Antibody Fv edits against a Paenibacillus curdlanolyticus metal dependent phosphohydrolase

The surface covered by this antibody Fv combined the N-terminal stretch of the phosphohydrolase with a second, acidic loop and helix, mixing carboxylates, hydroxyl groups and a few nonpolar side chains. All structures and binding effects here were computed, and none has been tested experimentally.

Target sequence: MIPLSTLTKAILIATEIHDGQTDKGGNPYILHPLRLLTKASTEDERIVAVLHDVLEDTSYRLQDLVTDGFSQSILDALTALTKLEGESYESFIVRIKQNELATKVKILDIADNMDISRIPTPSEQDIKRIEKYQQALRILYR

Starting design: VH: QVQLQESGPGLVAPSQSLSITCTVSGFSLMLRRVNWVRQPPGKGLEWLGMIGRIGVTFYNSALKSRLSISKDNSKSQVFLKMNSLHTDDTARYYCARSRKANMAYWGQGTTVTVSS VL: DIVLTQSPASLSASVGETVTITCRASGNIDHHLAWYQQKQGKSPQLLVYYKGKLADGVPSRFSGSGSGTQYSLKINSLQPDDFGSYYCQHNYNYPDTFGGGTKLEIK

Predicted structure:
Amino acid sequence: MIPLSTLTKAILIATEIHDGQTDKGGNPYILHPLRLLTKASTEDERIVAVLHDVLEDTSYRLQDLVTDGFSQSILDALTALTKLEGESYESFIVRIKQNELATKVKILDIADNMDISRIPTPSEQDIKRIEKYQQALRILYR
Amino acid sequence: QVQLQESGPGLVAPSQSLSITCTVSGFSLMLRRVNWVRQPPGKGLEWLGMIGRIGVTFYNSALKSRLSISKDNSKSQVFLKMNSLHTDDTARYYCARSRKANMAYWGQGTTVTVSS
Amino acid sequence: DIVLTQSPASLSASVGETVTITCRASGNIDHHLAWYQQKQGKSPQLLVYYKGKLADGVPSRFSGSGSGTQYSLKINSLQPDDFGSYYCQHNYNYPDTFGGGTKLEIK
Repeated sequence: MIPLSTLTKAILIATEIHDGQTDKGGNPYILHPLRLLTKASTEDERIVAVLHDVLEDTSYRLQDLVTDGFSQSILDALTALTKLEGESYESFIVRIKQNELATKVKILDIADNMDISRIPTPSEQDIKRIEKYQQALRILYR
Repeated sequence: QVQLQESGPGLVAPSQSLSITCTVSGFSLMLRRVNWVRQPPGKGLEWLGMIGRIGVTFYNSALKSRLSISKDNSKSQVFLKMNSLHTDDTARYYCARSRKANMAYWGQGTTVTVSS
Repeated sequence: DIVLTQSPASLSASVGETVTITCRASGNIDHHLAWYQQKQGKSPQLLVYYKGKLADGVPSRFSGSGSGTQYSLKINSLQPDDFGSYYCQHNYNYPDTFGGGTKLEIK
């Protein structure tokens, strides 16, 4: 039996975990990690990008990813990309910065969330959210 | 259609070994995790262990020394082996497939009686 | 290993009533708790999992709540089909142990 590629495994897991989840606009949430996957540069970045939210507010655990056979480098990046209970957004971004792979993926994540083409007339809330993201990018790019 | 079906020996003598086969269809064992659970007559559910996509296993701590879980991906089969049987091992044995880390799909179970 | 203590062990209720079953963990399980229903002679079925999410096809009269070490399953407006046994299970870290069960019987 020929084993599945690691990227194929990651896509299958992400689609299972995010099935039934919607974004604020009512679209399937899975579209977000898939957009990130298409913009990533390396295989490891693609795997981390598509899985980046599977540990966030889902039933999935780090030990589930271990039983799925992902490398320690990928597991470390996904752990870094998962916000801890009670962690401020700033502390989270500073922690992500310590992991090169997680940083690259978080930059893609923020860019997708800030895509101005999907915000034709920004509200006050949208501007505050964009400012938060811009501050995060200043940290991640330093 | 996701299906799981357990097949076991029915009756086994004490001190012998138990072998149960879980035959699955509608999914690939390379893609999904499978759990084993048992239920003694009139009692609650007891998690026995699991086998993951790449064959990693975890076991019930109290039974770990007597349990072995393995699989054959090409045959779509998962195997449970338990050594050194006691009459207390009499139970209905289930296999169950995970979805979103929880046991969403169950077999019908097979009853194993440990008696002389 | 994390031990789950489920209460009550049995419960009698009438159709239309609301019941609550509890599950206490010996350590923090951070919302990684699921509830299963088992009808007489049948295999268990997943009802509720992580932070009260409902499994596919489970009616909204079932709800899960809790955090840390204390969790509960609430069943509003009991239906005849709801009678049977209920089990909590954690999946915070292996081994993924079950609670002792609650038998829900028609009064």

Residues are numbered sequentially along each chain, without an antibody numbering scheme.

The first variant changed heavy-chain Ala101 to Ile and light-chain His32 to Trp. The alanine had grazed target Ser59, Tyr60 and Asp64, and the histidine had rested against target Ser59 and Arg61. Compared with the starting design, the variant ranked lower for predicted binding and was dropped. It could not be placed reliably on the target. Either larger side chain may have crowded the loop around target Ser59, but their effects could not be separated.

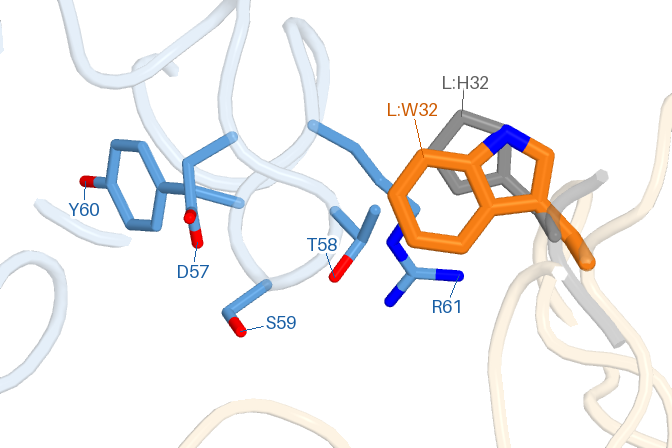
Light-chain His32 to Trp beside target Ser59 and Arg61, with the old side chain gray, the new one orange and target residues blue. Dashes in these pictures mark polar contacts in a single prediction; only those that persist from model to model count as bonds in the text.

The next variant changed heavy-chain Ala101 to Met, again replacing the slight contact with target Ser59, Tyr60 and Asp64. There was reason to expect stronger binding, and this became the working design. Methionine packed against all three residues, probably because its flexible, unbranched chain filled space that alanine left open. Elsewhere, heavy-chain Arg33 and light-chain Tyr92 gained hydrogen bonds to target Asp64 and Arg61 respectively, while heavy-chain Arg53 lost one to target Tyr60.

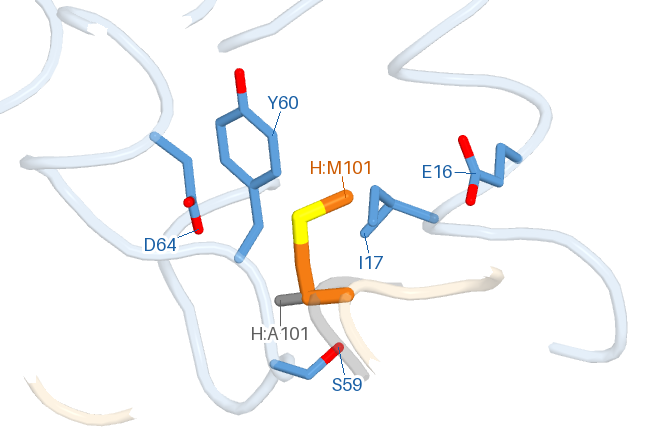
Heavy-chain Ala101 to Met among target Ile17, Ser59, Tyr60 and Asp64.

Heavy-chain Ile54 to Val was then paired with light-chain Tyr92 to Ser. The isoleucine had leaned on target Asp68, and the tyrosine had made a backbone hydrogen bond to target Arg61. According to the model, binding was essentially unaffected, and neither edit was kept. Valine preserved the packing, while serine only brushed target Arg61 and Gln63, suggesting that the lost bond mattered little.

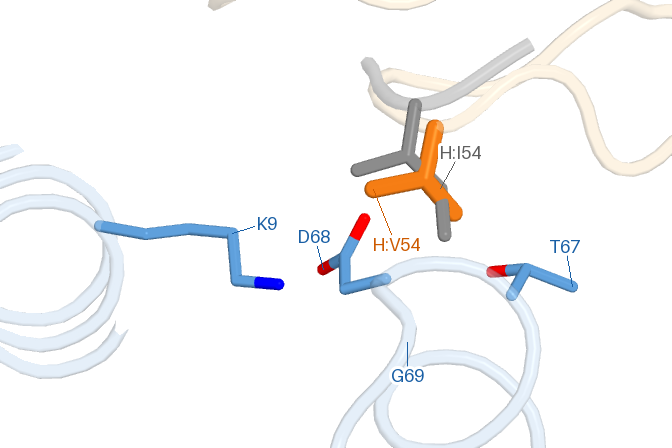
Heavy-chain Ile54 to Val near target Lys9 and Asp68.

Light-chain Asn91 to Lys altered another residue whose backbone bonded to target Arg61. Against the working design, it ranked about equally for predicted binding and was set aside. The bond survived, as might be expected of a contact made by the main chain.

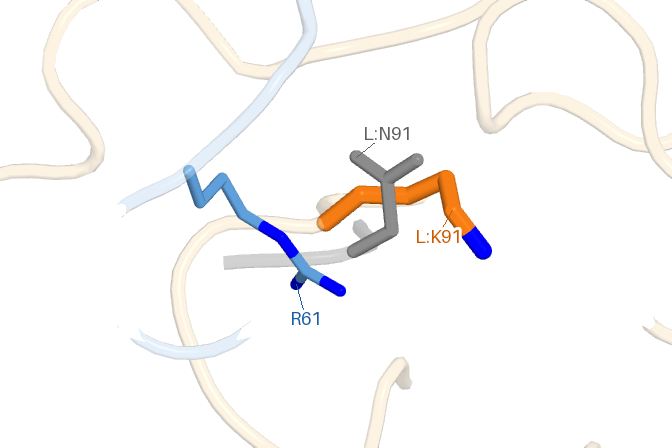
Light-chain Asn91 to Lys beside target Arg61.

Heavy-chain Arg99 to Lys replaced the salt-bridge partner of target Asp19. Binding was expected to be neither stronger nor weaker, so arginine stayed. The shorter lysine lost the bridge and barely reached target Glu16. The bridge apparently added little, as is common where water competes for the charges.

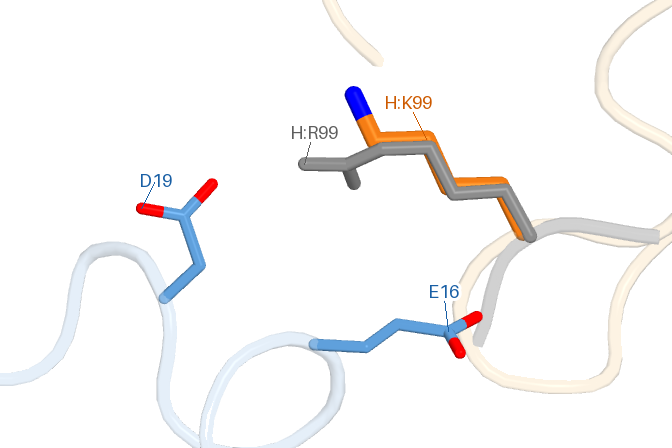
Heavy-chain Arg99 to Lys near target Glu16 and Asp19.

Heavy-chain Val56 to Thr and Phe58 to His came together, at two CDR-H2 positions that had packed against target Thr67. In the model, the pair increased binding, and both edits entered the working design. The new threonine kept the packing and bonded to the backbone of target Thr67, while the histidine also hydrogen-bonded to that residue. Polar partners plausibly suited it better than purely nonpolar cover, though this variant could not apportion the credit.

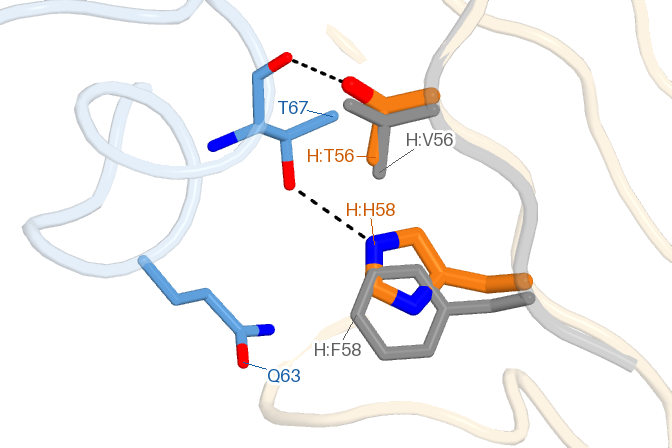
Heavy-chain Val56 to Thr and Phe58 to His near target Gln63 and Thr67.

Heavy-chain Arg33 to Tyr replaced a well-connected residue. The arginine had formed salt bridges with target Asp64 and Asp68, bonded to the Asp64 backbone and packed on Asp64 and Thr67, while lying near the positive target Arg61. The variant ranked above the working design for predicted binding and replaced it. Tyrosine lay against target Thr67 and Asp68 and hydrogen-bonded to the latter. Relief of charge repulsion, with a polar link to Asp68 retained, may have outweighed the lost bridges.

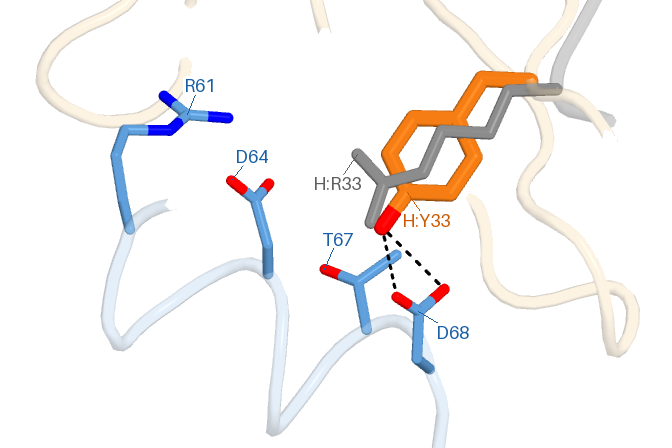
Heavy-chain Arg33 to Tyr among target Arg61, Asp64, Thr67 and Asp68.

Heavy-chain Thr56 to Val reversed an earlier edit, at a residue that packed on target Thr67 and bonded to its backbone. No real change in binding was expected, and threonine was retained. Valine kept only the packing. The bond therefore seemed dispensable, which pointed indirectly to heavy-chain His58 as the more useful half of that earlier pair.

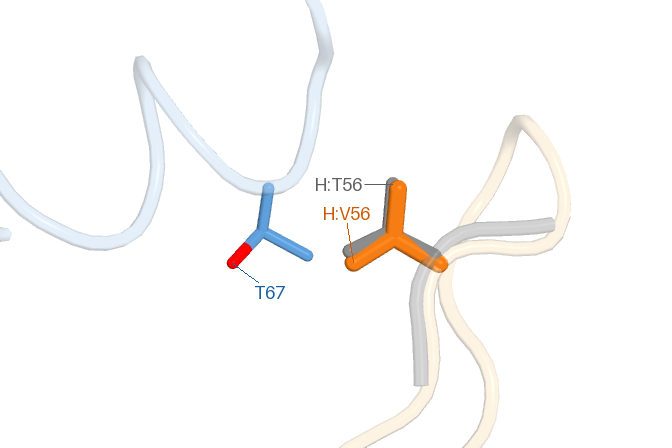
Heavy-chain Thr56 to Val beside target Thr67.

Light-chain Tyr50 to Ile removed a ring that had spanned target Asp57, Thr58 and Ser59. Modelled binding stayed about level, and the edit was not adopted. Isoleucine touched only target Thr58, but neighboring contacts shifted, perhaps in compensation: heavy-chain Asn102 bonded to target Ser59 in place of heavy-chain Lys100, and the light chain gained contacts with target Asp57 while losing some with Arg61.

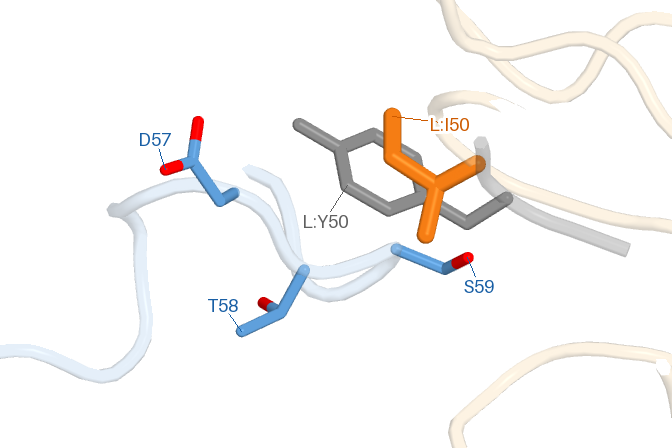
Light-chain Tyr50 to Ile beside target Asp57, Thr58 and Ser59.

Heavy-chain Arg99 to Tyr revisited the salt bridge to target Asp19. The variant ranked alongside the working design for predicted binding and was not carried forward. Tyrosine hydrogen-bonded to target Asp19 and rested on Glu16, so the position did not appear to need a positive charge.

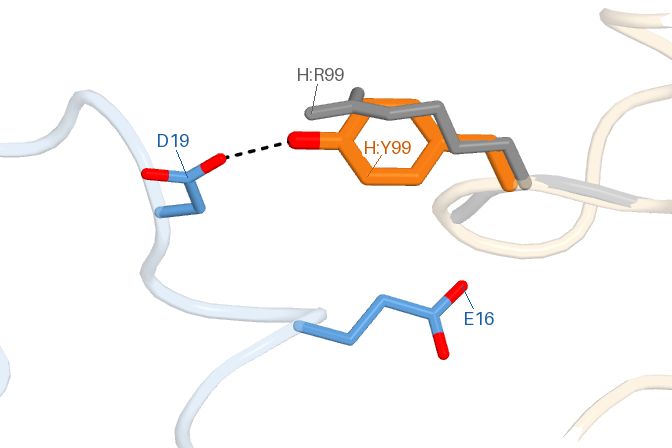
Heavy-chain Arg99 to Tyr near target Glu16 and Asp19.

Heavy-chain Tyr33 to His was combined with heavy-chain Ile54 to Val. Both old residues had packed on target Asp68, the tyrosine also bonding to it and touching target Thr67. Binding was expected to be much the same, and the working design stood. Histidine kept the hydrogen bond without the packing, and valine contacted target Lys9 as well as Asp68. A neutral hydrogen-bonding group may have been enough at position 33, although the second edit clouded the comparison.

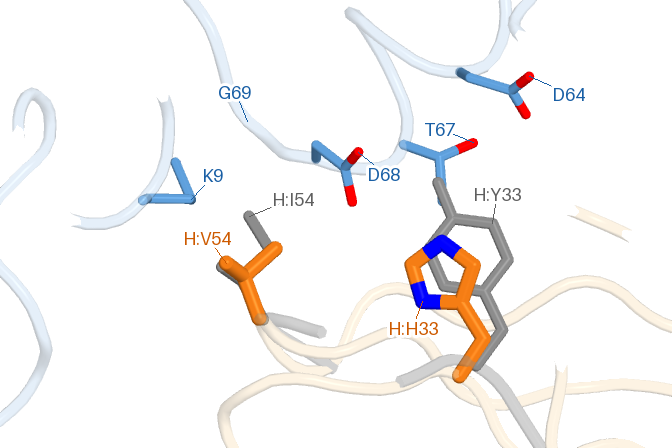
Heavy-chain Tyr33 to His and Ile54 to Val near target Lys9, Thr67 and Asp68.

Light-chain Asn93 to Leu changed a residue that only skimmed target Arg61 and Gln63. The model left binding about where it was, and asparagine remained. Leucine was equally peripheral, which probably explained the indifference, although light-chain Tyr94 gained contact with target Arg61.

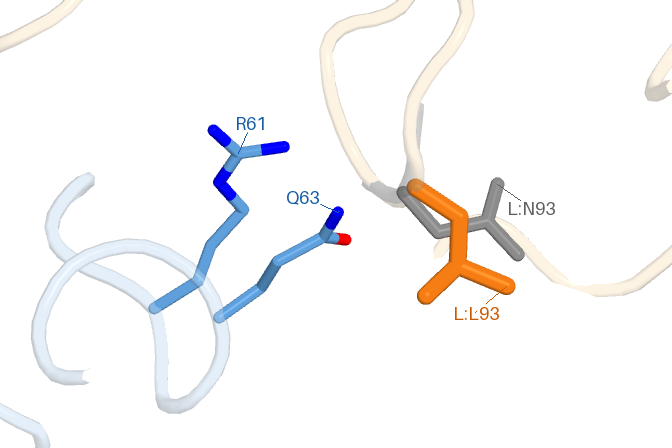
Light-chain Asn93 to Leu near target Arg61 and Gln63.

Light-chain Tyr50 to Gln and Lys51 to Arg were tried together. The tyrosine had covered target Asp57 through Ser59, and the lysine had formed a salt bridge with Asp57. Predicted binding matched that of the working design fairly closely, and both edits were discarded. Glutamine bonded to the target Asp57 backbone and packed on Thr58, while arginine found no stable partner. Contacts around target Ser59 and Arg61 shifted much as they had with isoleucine, suggesting an adaptable edge.

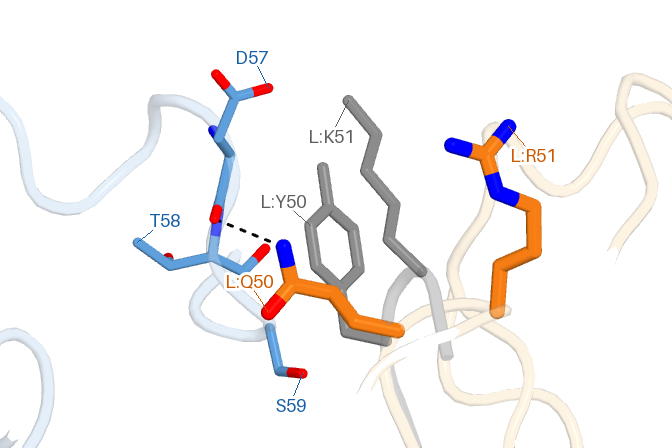
Light-chain Tyr50 to Gln and Lys51 to Arg beside target Asp57, Thr58 and Ser59.

Light-chain Tyr92 to Met returned to the residue whose backbone bonded to target Arg61. There was no reason to expect stronger or weaker binding, and tyrosine stayed. Like serine, methionine lost the bond and only grazed target Arg61 and Gln63, again implying a minor contact.

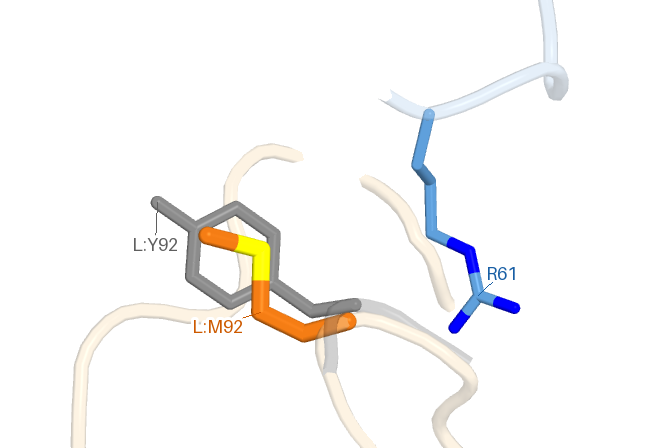
Light-chain Tyr92 to Met beside target Arg61.

The best design overall carried four heavy-chain edits: Arg33 to Tyr, Val56 to Thr, Phe58 to His and Ala101 to Met. It ranked far above the start for predicted binding, with a confidently modelled interface.

Final design: VH: QVQLQESGPGLVAPSQSLSITCTVSGFSLMLRYVNWVRQPPGKGLEWLGMIGRIGTTHYNSALKSRLSISKDNSKSQVFLKMNSLHTDDTARYYCARSRKMNMAYWGQGTTVTVSS VL: DIVLTQSPASLSASVGETVTITCRASGNIDHHLAWYQQKQGKSPQLLVYYKGKLADGVPSRFSGSGSGTQYSLKINSLQPDDFGSYYCQHNYNYPDTFGGGTKLEIK

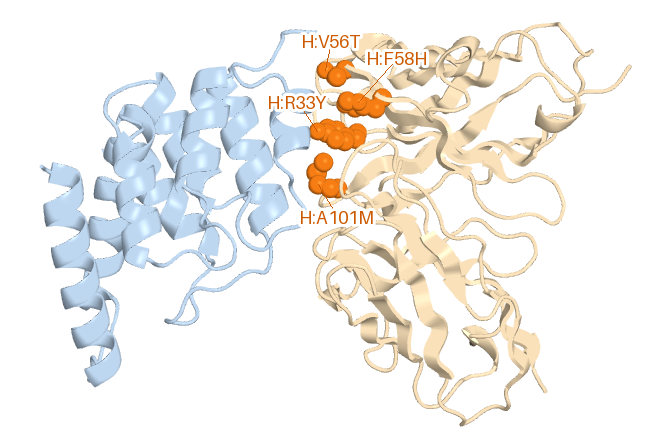
The final complex, with the target pale blue, the binder pale orange and side chains differing from the start as orange spheres.

The predictions favored a long, flexible nonpolar side chain at heavy-chain 101, against target Ile17, Ser59, Tyr60 and Asp64. They also favored neutral hydrogen-bonding rings on the neighboring helix: tyrosine or perhaps histidine at heavy-chain 33 for target Asp68, and probably histidine at heavy-chain 58 for target Thr67, with threonine or valine at 56. Heavy-chain Arg32, Arg53 and Lys100 held target Glu16, Asp68 and Asp19, and heavy-chain Met30 and Leu31 covered target Met1 and Leu12, but none was varied. Heavy-chain 54 and 99 and light-chain 50, 51 and 91 to 93 tolerated the substitutions tried, without predicted gain. The choices to avoid were arginine at heavy-chain 33, close to target Arg61, and the combination of heavy-chain Ile101 with light-chain Trp32.